Reshaping a nanobody against a bacterial copper chaperone

Our target is a copper chaperone from a Spirochaetaceae bacterium, possibly one domain of the full protein: MGLFAKKKSRMLLTVPEMSCGHCEAKIQTLLGALPQVKEVKADSKSKIATLTLEQDAEPSLESISEALSGSGYSAQPKA

Our starting binder is a 124-residue nanobody: QVQLQQSGGGLVQAGGSLRLSCAASGRTSSIYAIGWFRQAPGKEREFVGGILFRGGITTYADSVRGRFTISRDDAKATVYLQMNSLKPEDTAVYYCATVGLDPSTGFGSVERIWGQGTQVTVSS

This is the structural model for those sequences.
């Protein structure tokens, strides 16, 4: 196996309701609490949230939707 | 404000089963999710599985899927990791971890709180 044993996965989500810095912080908090997620960078200009994941640990769309449930934000995978 | 106390673990023969417990105390209403992680000697800590309290959604690493099951007891604020069909490569220190949210603001600190760890040893 190669010298690069560390594997980082990223997942990009569109969050259309993300309009300001308060939205960014809220989304980072809610999605960052998922056990599979190391870090969240939310950008209200592009309306994209970028999730840095634990190695080989991808959250399901169901768990992402539940994490945002009741918040007024929704997320869809960015193709 | 949240403390995690782990119990369970020990020595078991390959093919056996163990159940680990992760009991939360303090501001347990702020617990959003609990994840299980493990670290074998000389290796990086790796994700094992997790549970999202809203909706009860569980996820598992590929290496344990079908053998490990996460459940919870809301009345006791406790999460369990049931480990079946154990293999020597499952030998590690197991940790539970969570993120606390501040319910008064709907906005919380994203800071992980870790249990103290428990040793699981699977002999061949």
């Amino acid at each position: 196996m190669g010298l690069f044993a560390k594997k980082k996965s990223r997942m990009l989500l569109t969050v259309p309701e993300m309009s300001c810095g308060h939205c960014e912080a809220k989304i980072q908090t809610l999605l960052g609490a998922l056990p599979q997620v190391k870090e969240v960078k939310a950008d209200s200009k592009s309306k994209i949230a970028t999730l840095t994941l634990e190695q080989d640990a991808e959250p399901s769309l169901e768990s992402i939707s539940e994490a945002l449930s009741g918040s007024g934000y929704s997320a869809q995978p960015k193709a | 404000q949240v403390q995690l106390q782990q119990s369970g673990g020990g020595l078991v023969q390959a093919g056996g089963s163990l159940r680990l417990s992760c009991a939360a105390s303090g501001r347990t209403s702020s617990i959003y999710a609990i994840g299980w992680f493990r670290q074998a000697p000389g290796k990086e800590r790796e994700f094992v599985g997790g549970i999202l309290f809203r909706g009860g959604i569980t996820t598992y690493a590929d290496s344990v899927r079908g053998r490990f099951t996460i459940s919870r007891d809301d009345a006791k604020a406790t999460v369990y990791l049931q480990m079946n069909s154990l293999k020597p490569e499952d030998t590690a220190v197991y940790y539970c971890a969570t993120v606390g949210l501040d319910p008064s603001t709907g906005f919380g600190s994203v800071e992980r709180i870790w249990g103290q760890g428990t040793q699981v040893t699977v002999s061949s």

The site spans two helical stretches of the target, one around T29 and A33 and the other from E62 to A67, along with loop residues including L34 to V37, E54 and S69. The nanobody meets it with all three CDR loops and part of its framework. I number each chain sequentially, without an antibody scheme.

Everything here, structures and outcomes alike, is predicted by computer rather than measured in an assay. Each design is built on, and compared with, the best so far, which I call the baseline.

We begin with R54P in CDR2. The binder's R54 lies against target E66 and S69, forming a salt bridge with the first and a hydrogen bond to the backbone of the second. One would expect this variant to bind more weakly than the baseline. It has no reliable modelled pose, but proline can supply neither the charge nor the hydrogen bond, which may explain the loss. We keep R54.

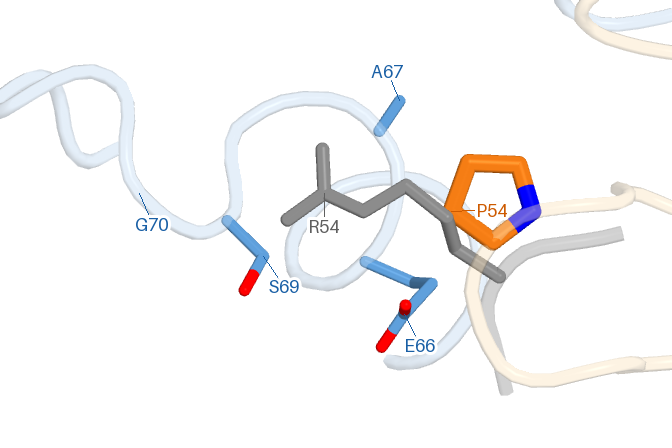
R54P beside target E66 and S69, with the old side chain gray, the new one orange and target residues blue, as in the other close-ups. In every panel, a dashed line is a polar contact in that particular model; a bond that most other predictions lack is treated as absent in the text.

Next come A33S and I34L in CDR1. The binder's A33 rests on target P35, which its I34 only grazes. Placed in the baseline, the pair shifts predicted binding favorably, and both are carried forward. The new S33 stays on P35 and adds a hydrogen bond to the backbone of target A33, while the binder's L34 remains peripheral. Nearby, binder L52 trades target L34 and S63 for A67, and binder T59 loses its hydrogen bond to target Q36. The serine hydroxyl is an attractive explanation, but neither replacement is tested alone.

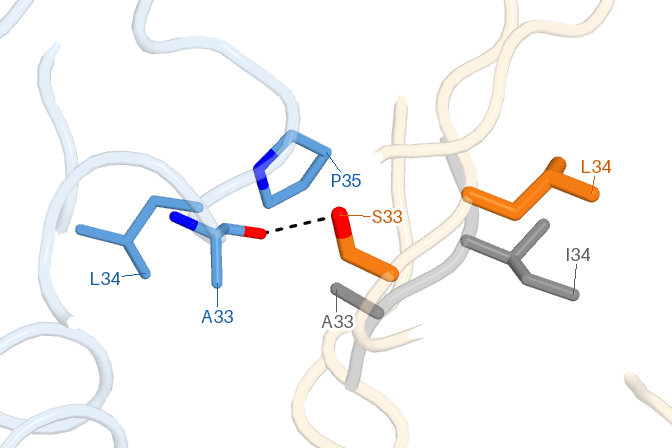
A33S and I34L with target A33, L34 and P35.

In CDR3, V99L replaces a valine that sits against target A33. My read of the prediction is probably a large loss in affinity. No trustworthy pose emerges, so I can only suggest that leucine reaches too far for a close fit against the helix. Valine stays.

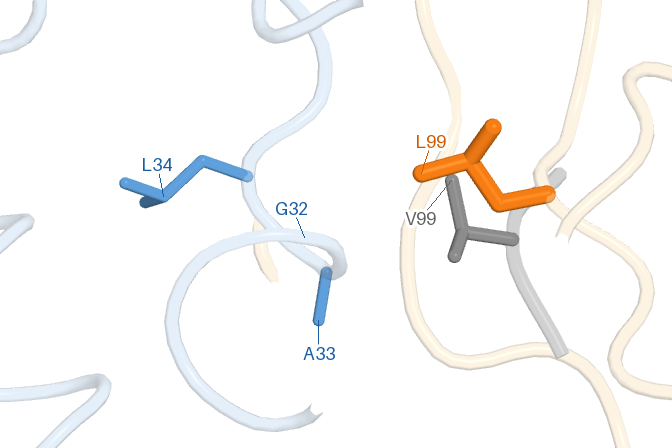
V99L near target G32, A33 and L34.

I57K changes a CDR2 isoleucine that lies across target E62, S63 and E66. Applied to the baseline, it is predicted to disfavor binding. The lysine forms a salt bridge with E62 and still touches S63, and binder G55 and T59 pick up hydrogen bonds. However, position 57 no longer packs against E66, and binder R54 loses its salt bridge there. The new charge pair apparently fails to repay those losses, so we keep I57.

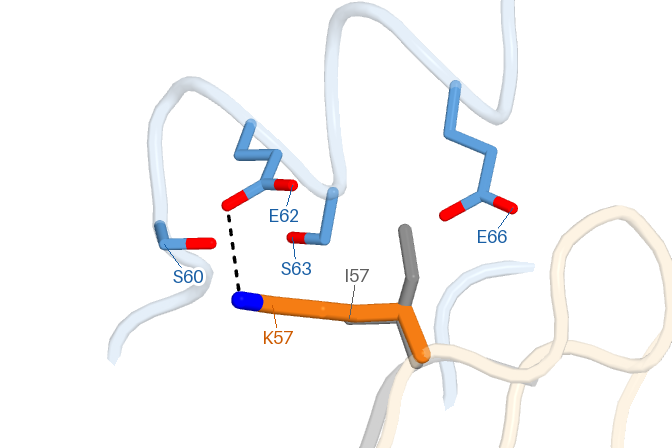
I57K alongside target E62, S63 and E66.

Now we pair L101R with R112L in CDR3. The binder's L101 touches target T29, while its R112 hydrogen-bonds to the backbone of target P35 and V37 and forms a salt bridge with E54. With both in place, modelled binding drops sharply, and neither is kept. There is no dependable pose to inspect. Leucine cannot make the arginine's polar contacts, though the new charge at 101 could also be responsible.

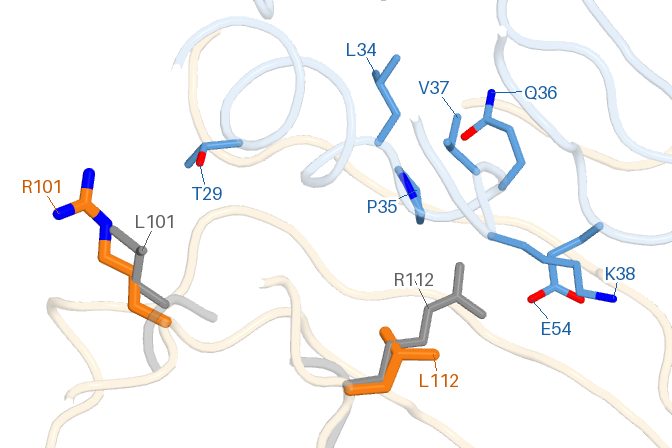
L101R and R112L with target T29, P35, V37 and E54.

Back in CDR2, we combine L52N and R54F. The binder's L52 rests on target E66 and A67, beside the polar contacts R54 makes with E66 and S69. This binder plausibly binds far worse, according to the prediction, so the baseline stands. Its placement is uncertain. Giving up both a nonpolar contact and a salt bridge could be costly, but I cannot divide the blame.

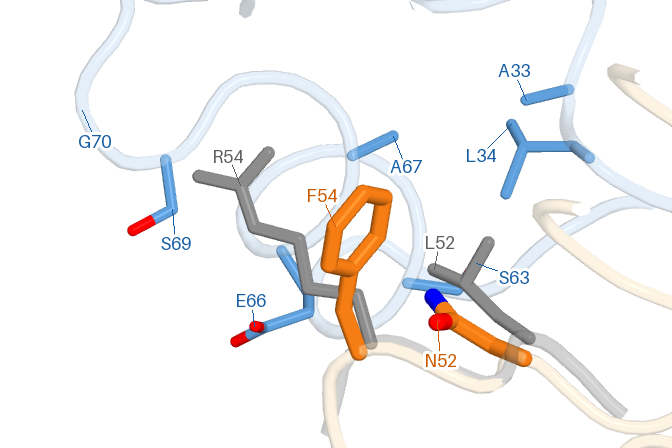
L52N and R54F laid onto the earlier design's pose, near target E66, A67 and S69.

R112W changes only the arginine that reaches target E54 and the backbone of P35 and V37. We would expect weaker binding than the baseline's. Tryptophan settles against P35, but the hydrogen bonds and salt bridge at this position disappear. Binder L52, T59 and L101 gain contacts, evidently too little to compensate. This loop seems to favor a polar partner over added bulk, and R112 remains.

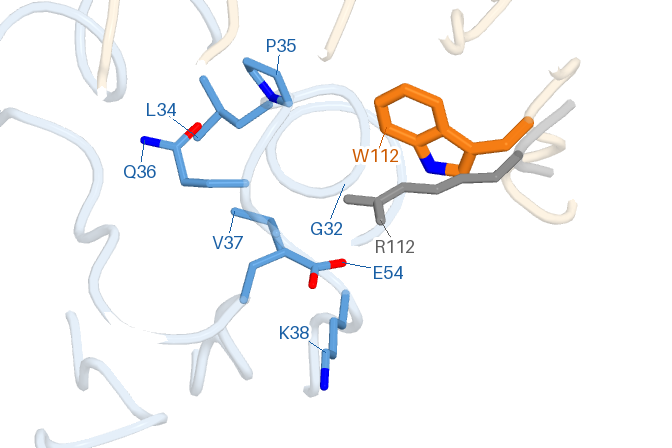
R112W near target P35, V37 and E54.

R112F puts a different ring in place of the same arginine and its contacts with the target loop. It shifts predicted binding very unfavorably and is set aside. No convincing pose is found, so the contacts cannot tell us why it fares worse than tryptophan. Both results fit a need for arginine's charge or its hydrogen-bond donors.

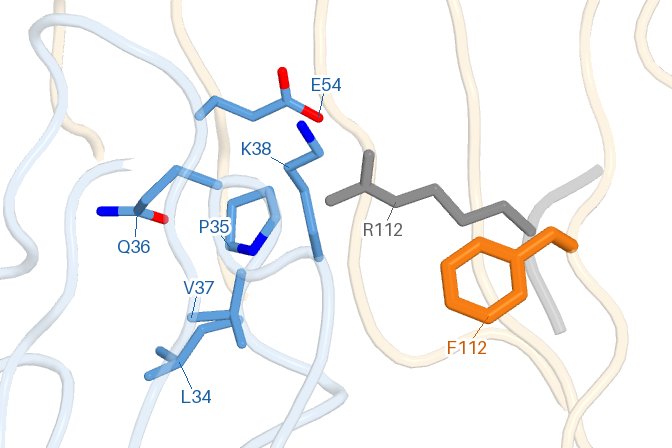
R112F laid onto the earlier design's pose, near target P35, V37 and E54.

With I57M, we return to the isoleucine spanning target E62, S63 and E66. Here I read the prediction as a probable loss in affinity, and we keep isoleucine. Methionine holds on to E62 and S63 but misses E66. Being nonpolar is apparently insufficient; the compact, branched shape may be what fits this helix.

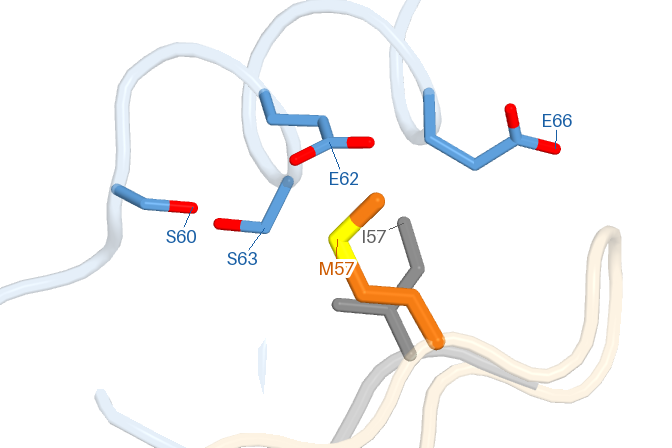
I57M against target E62, S63 and E66.

Y32Q replaces a CDR1 tyrosine that, in the current baseline, rests on target A33. The replacement favors binding in the prediction and joins the baseline. Glutamine touches the same alanine, so the contacts do not explain the gain. They do suggest that an aromatic ring is unnecessary here.

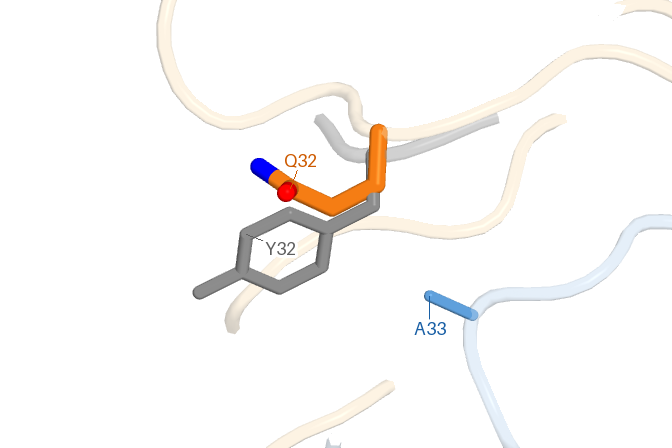
Y32Q next to target A33.

The next design combines V99I and G108D in CDR3. The binder's V99 touches target A33, and the backbone of its G108 hydrogen-bonds to target T29. Computed binding falls steeply, and we keep neither. Isoleucine contacts P35 instead of A33, and aspartate finds no lasting partner. Binder T59 regains its bond to target Q36, but binder D62 comes near the like-charged target D56. Either replacement might disturb how CDR3 sits on the helix.

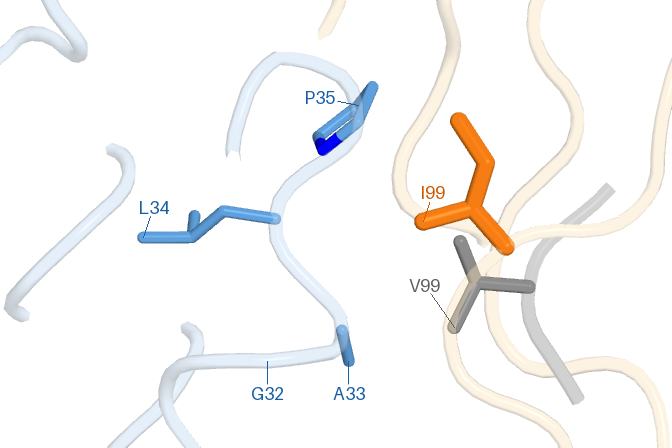
V99I near target A33 and P35.

I51V shortens a CDR2 residue that only brushes target P35. With it, the binder plausibly binds about the same, as modelled. Valine is just as marginal a contact, so the missing carbon probably matters little to the interface. The baseline retains I51.

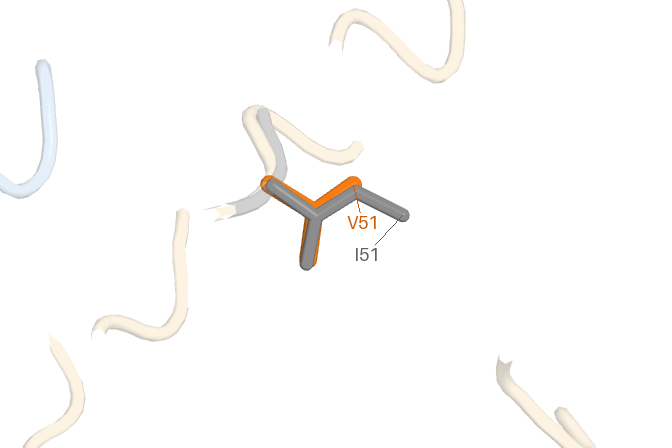
I51V, with no target residue close enough to be drawn.

I57Q puts an uncharged polar side chain where isoleucine covers target E62, S63 and E66. One would expect this variant to bind much more weakly, and it is dropped. Glutamine keeps only S63, although binder F107 gains a contact with target K26. Like lysine and methionine, it loses the packing on E66. It also gives up E62, which may account for the larger penalty.

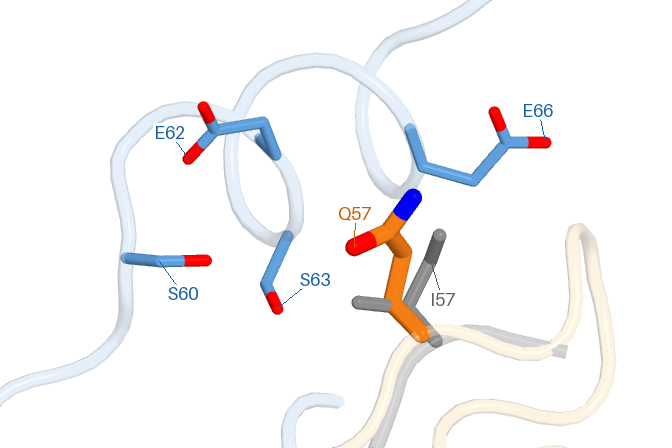
I57Q beside target E62, S63 and E66.

V110L lengthens a CDR3 valine that now touches target T29. Placed in the baseline, it shifts predicted binding favorably, and we carry it forward. Leucine reaches both T29 and G32, and binder L52 regains target L34. Glycine has no side chain, so it plausibly leaves a shallow space on the helix that the longer residue can cover.

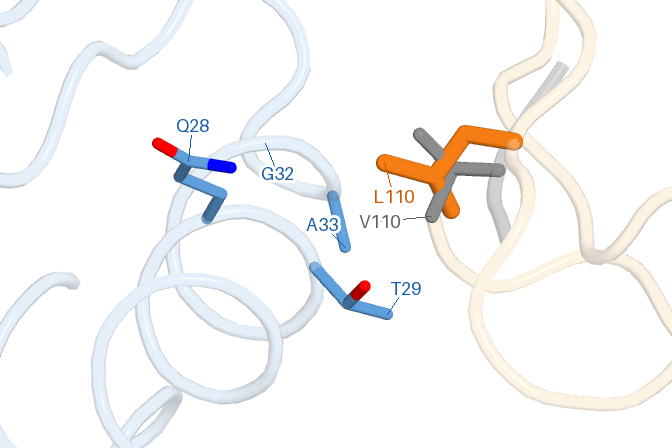
V110L against target T29 and G32.

T59M changes a CDR2 threonine that skims target Q36, E58, S60 and S63. My read is probably no real difference in predicted affinity. Methionine reaches target P35, and binder L52 moves from target L34 to A33. Meanwhile, binder F47 loses target E54, and binder R54 loses its salt bridge with target E66. Gains and losses may cancel, and T59 stays.

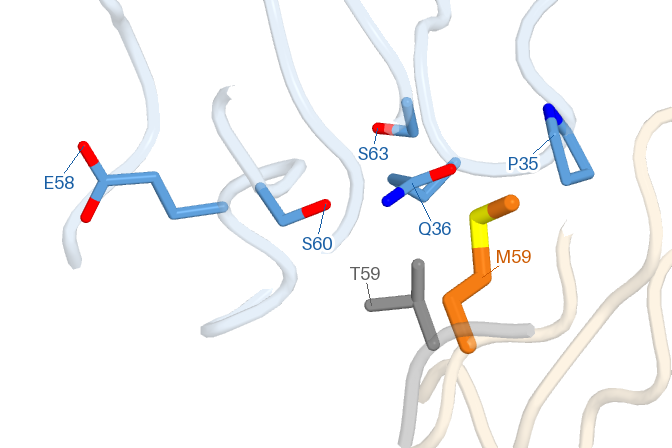
T59M near target P35, Q36 and S63.

Now we make R54L and I57R together. The binder's R54 engages target E66 and S69, while its I57 covers E62, S63 and E66. Applied to the baseline, the pair is predicted to disfavor binding strongly and is not kept. The new R57 touches E62 and S63 and takes over the salt bridge with E66. But L54 hardly reaches E66, the bond to S69 is gone, and binder L52 leaves target L34. A salt bridge from another position seems no substitute for the original arrangement, although the two effects cannot be separated.

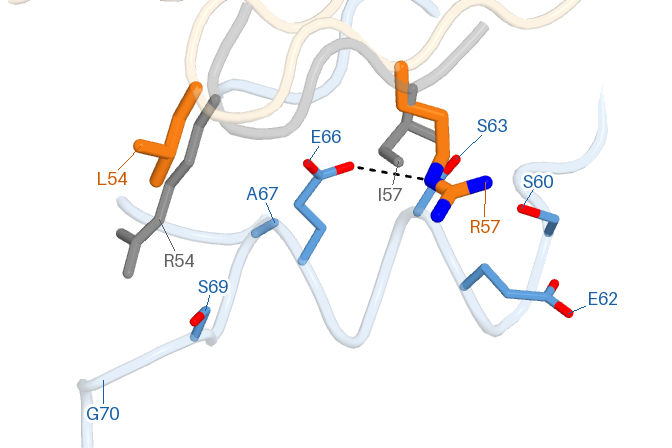
R54L and I57R with target E62, S63, E66 and S69.

G55Q and G108E replace glycines in CDR2 and CDR3. The binder's G55 is barely in contact with target E66, and its G108 makes the backbone hydrogen bond to target T29. Modelled binding drops a long way, and both glycines stay. The new Q55 lies against E66 and hydrogen-bonds to its backbone, but E108 merely brushes T29. Binder L52 loses target E66 and A67, and binder F47 loses target E54. Both designs with an acid at 108 lose the T29 bond, which points to a role for glycine, though neither isolates it.

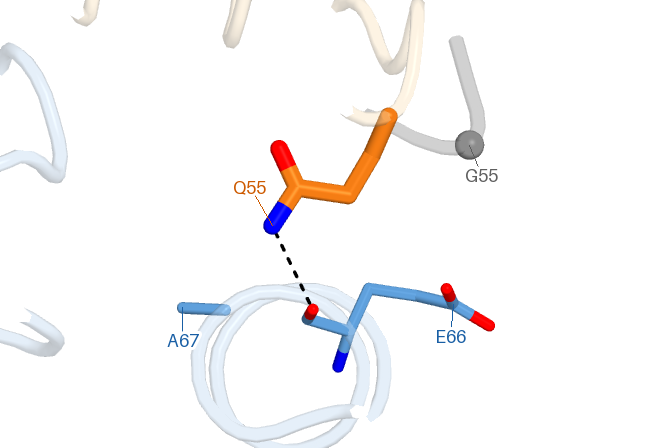
G55Q near target E66 and A67.

The best design overall carries Y32Q, A33S, I34L and V110L: QVQLQQSGGGLVQAGGSLRLSCAASGRTSSIQSLGWFRQAPGKEREFVGGILFRGGITTYADSVRGRFTISRDDAKATVYLQMNSLKPEDTAVYYCATVGLDPSTGFGSLERIWGQGTQVTVSS

It is predicted to bind far better than the starting nanobody, with moderate confidence in the modelled interface. In this complex, R112 keeps its backbone hydrogen bonds, while the salt bridge to target E54 comes from the binder's framework residue R45.

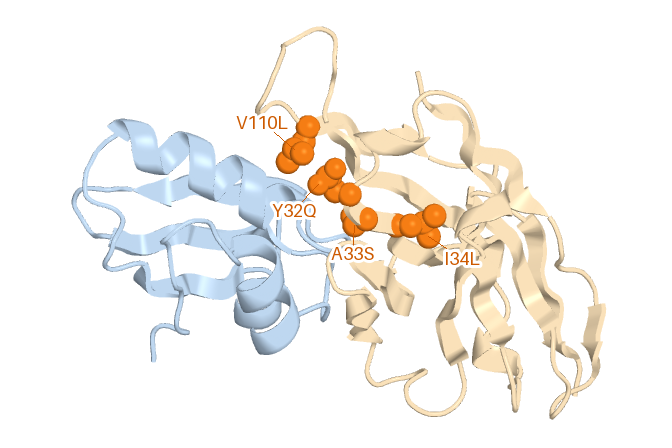
The whole final complex, with the target pale blue, the binder pale orange and side chains that differ from the start as orange spheres.

So what does this target want? Along the helix from T29 to A33, the predictions favor closely fitted binder residues: leucine at 110, valine at 99 and, more tentatively, glycine at 108. In CDR1 they favor glutamine over tyrosine at 32, and serine at 33 together with leucine at 34. Around target E62 to S69, they favor the binder's branched I57 and the charged, hydrogen-bonding R54, with L52 packing alongside. The target's P35 loop is best served by binder R112 bonding to its backbone, with framework F47 against it and F37 and R45 meeting target E54.

Binder positions 51 and 59 tolerate the replacements tried, without benefit. The predictions argue against aromatic rings at 112, longer or more polar residues at 57, extra bulk at 99, giving up the arginine at 54 and, less certainly, acids at 108. Above all, they give little reward for a new salt bridge or hydrogen bond that comes at the expense of existing packing.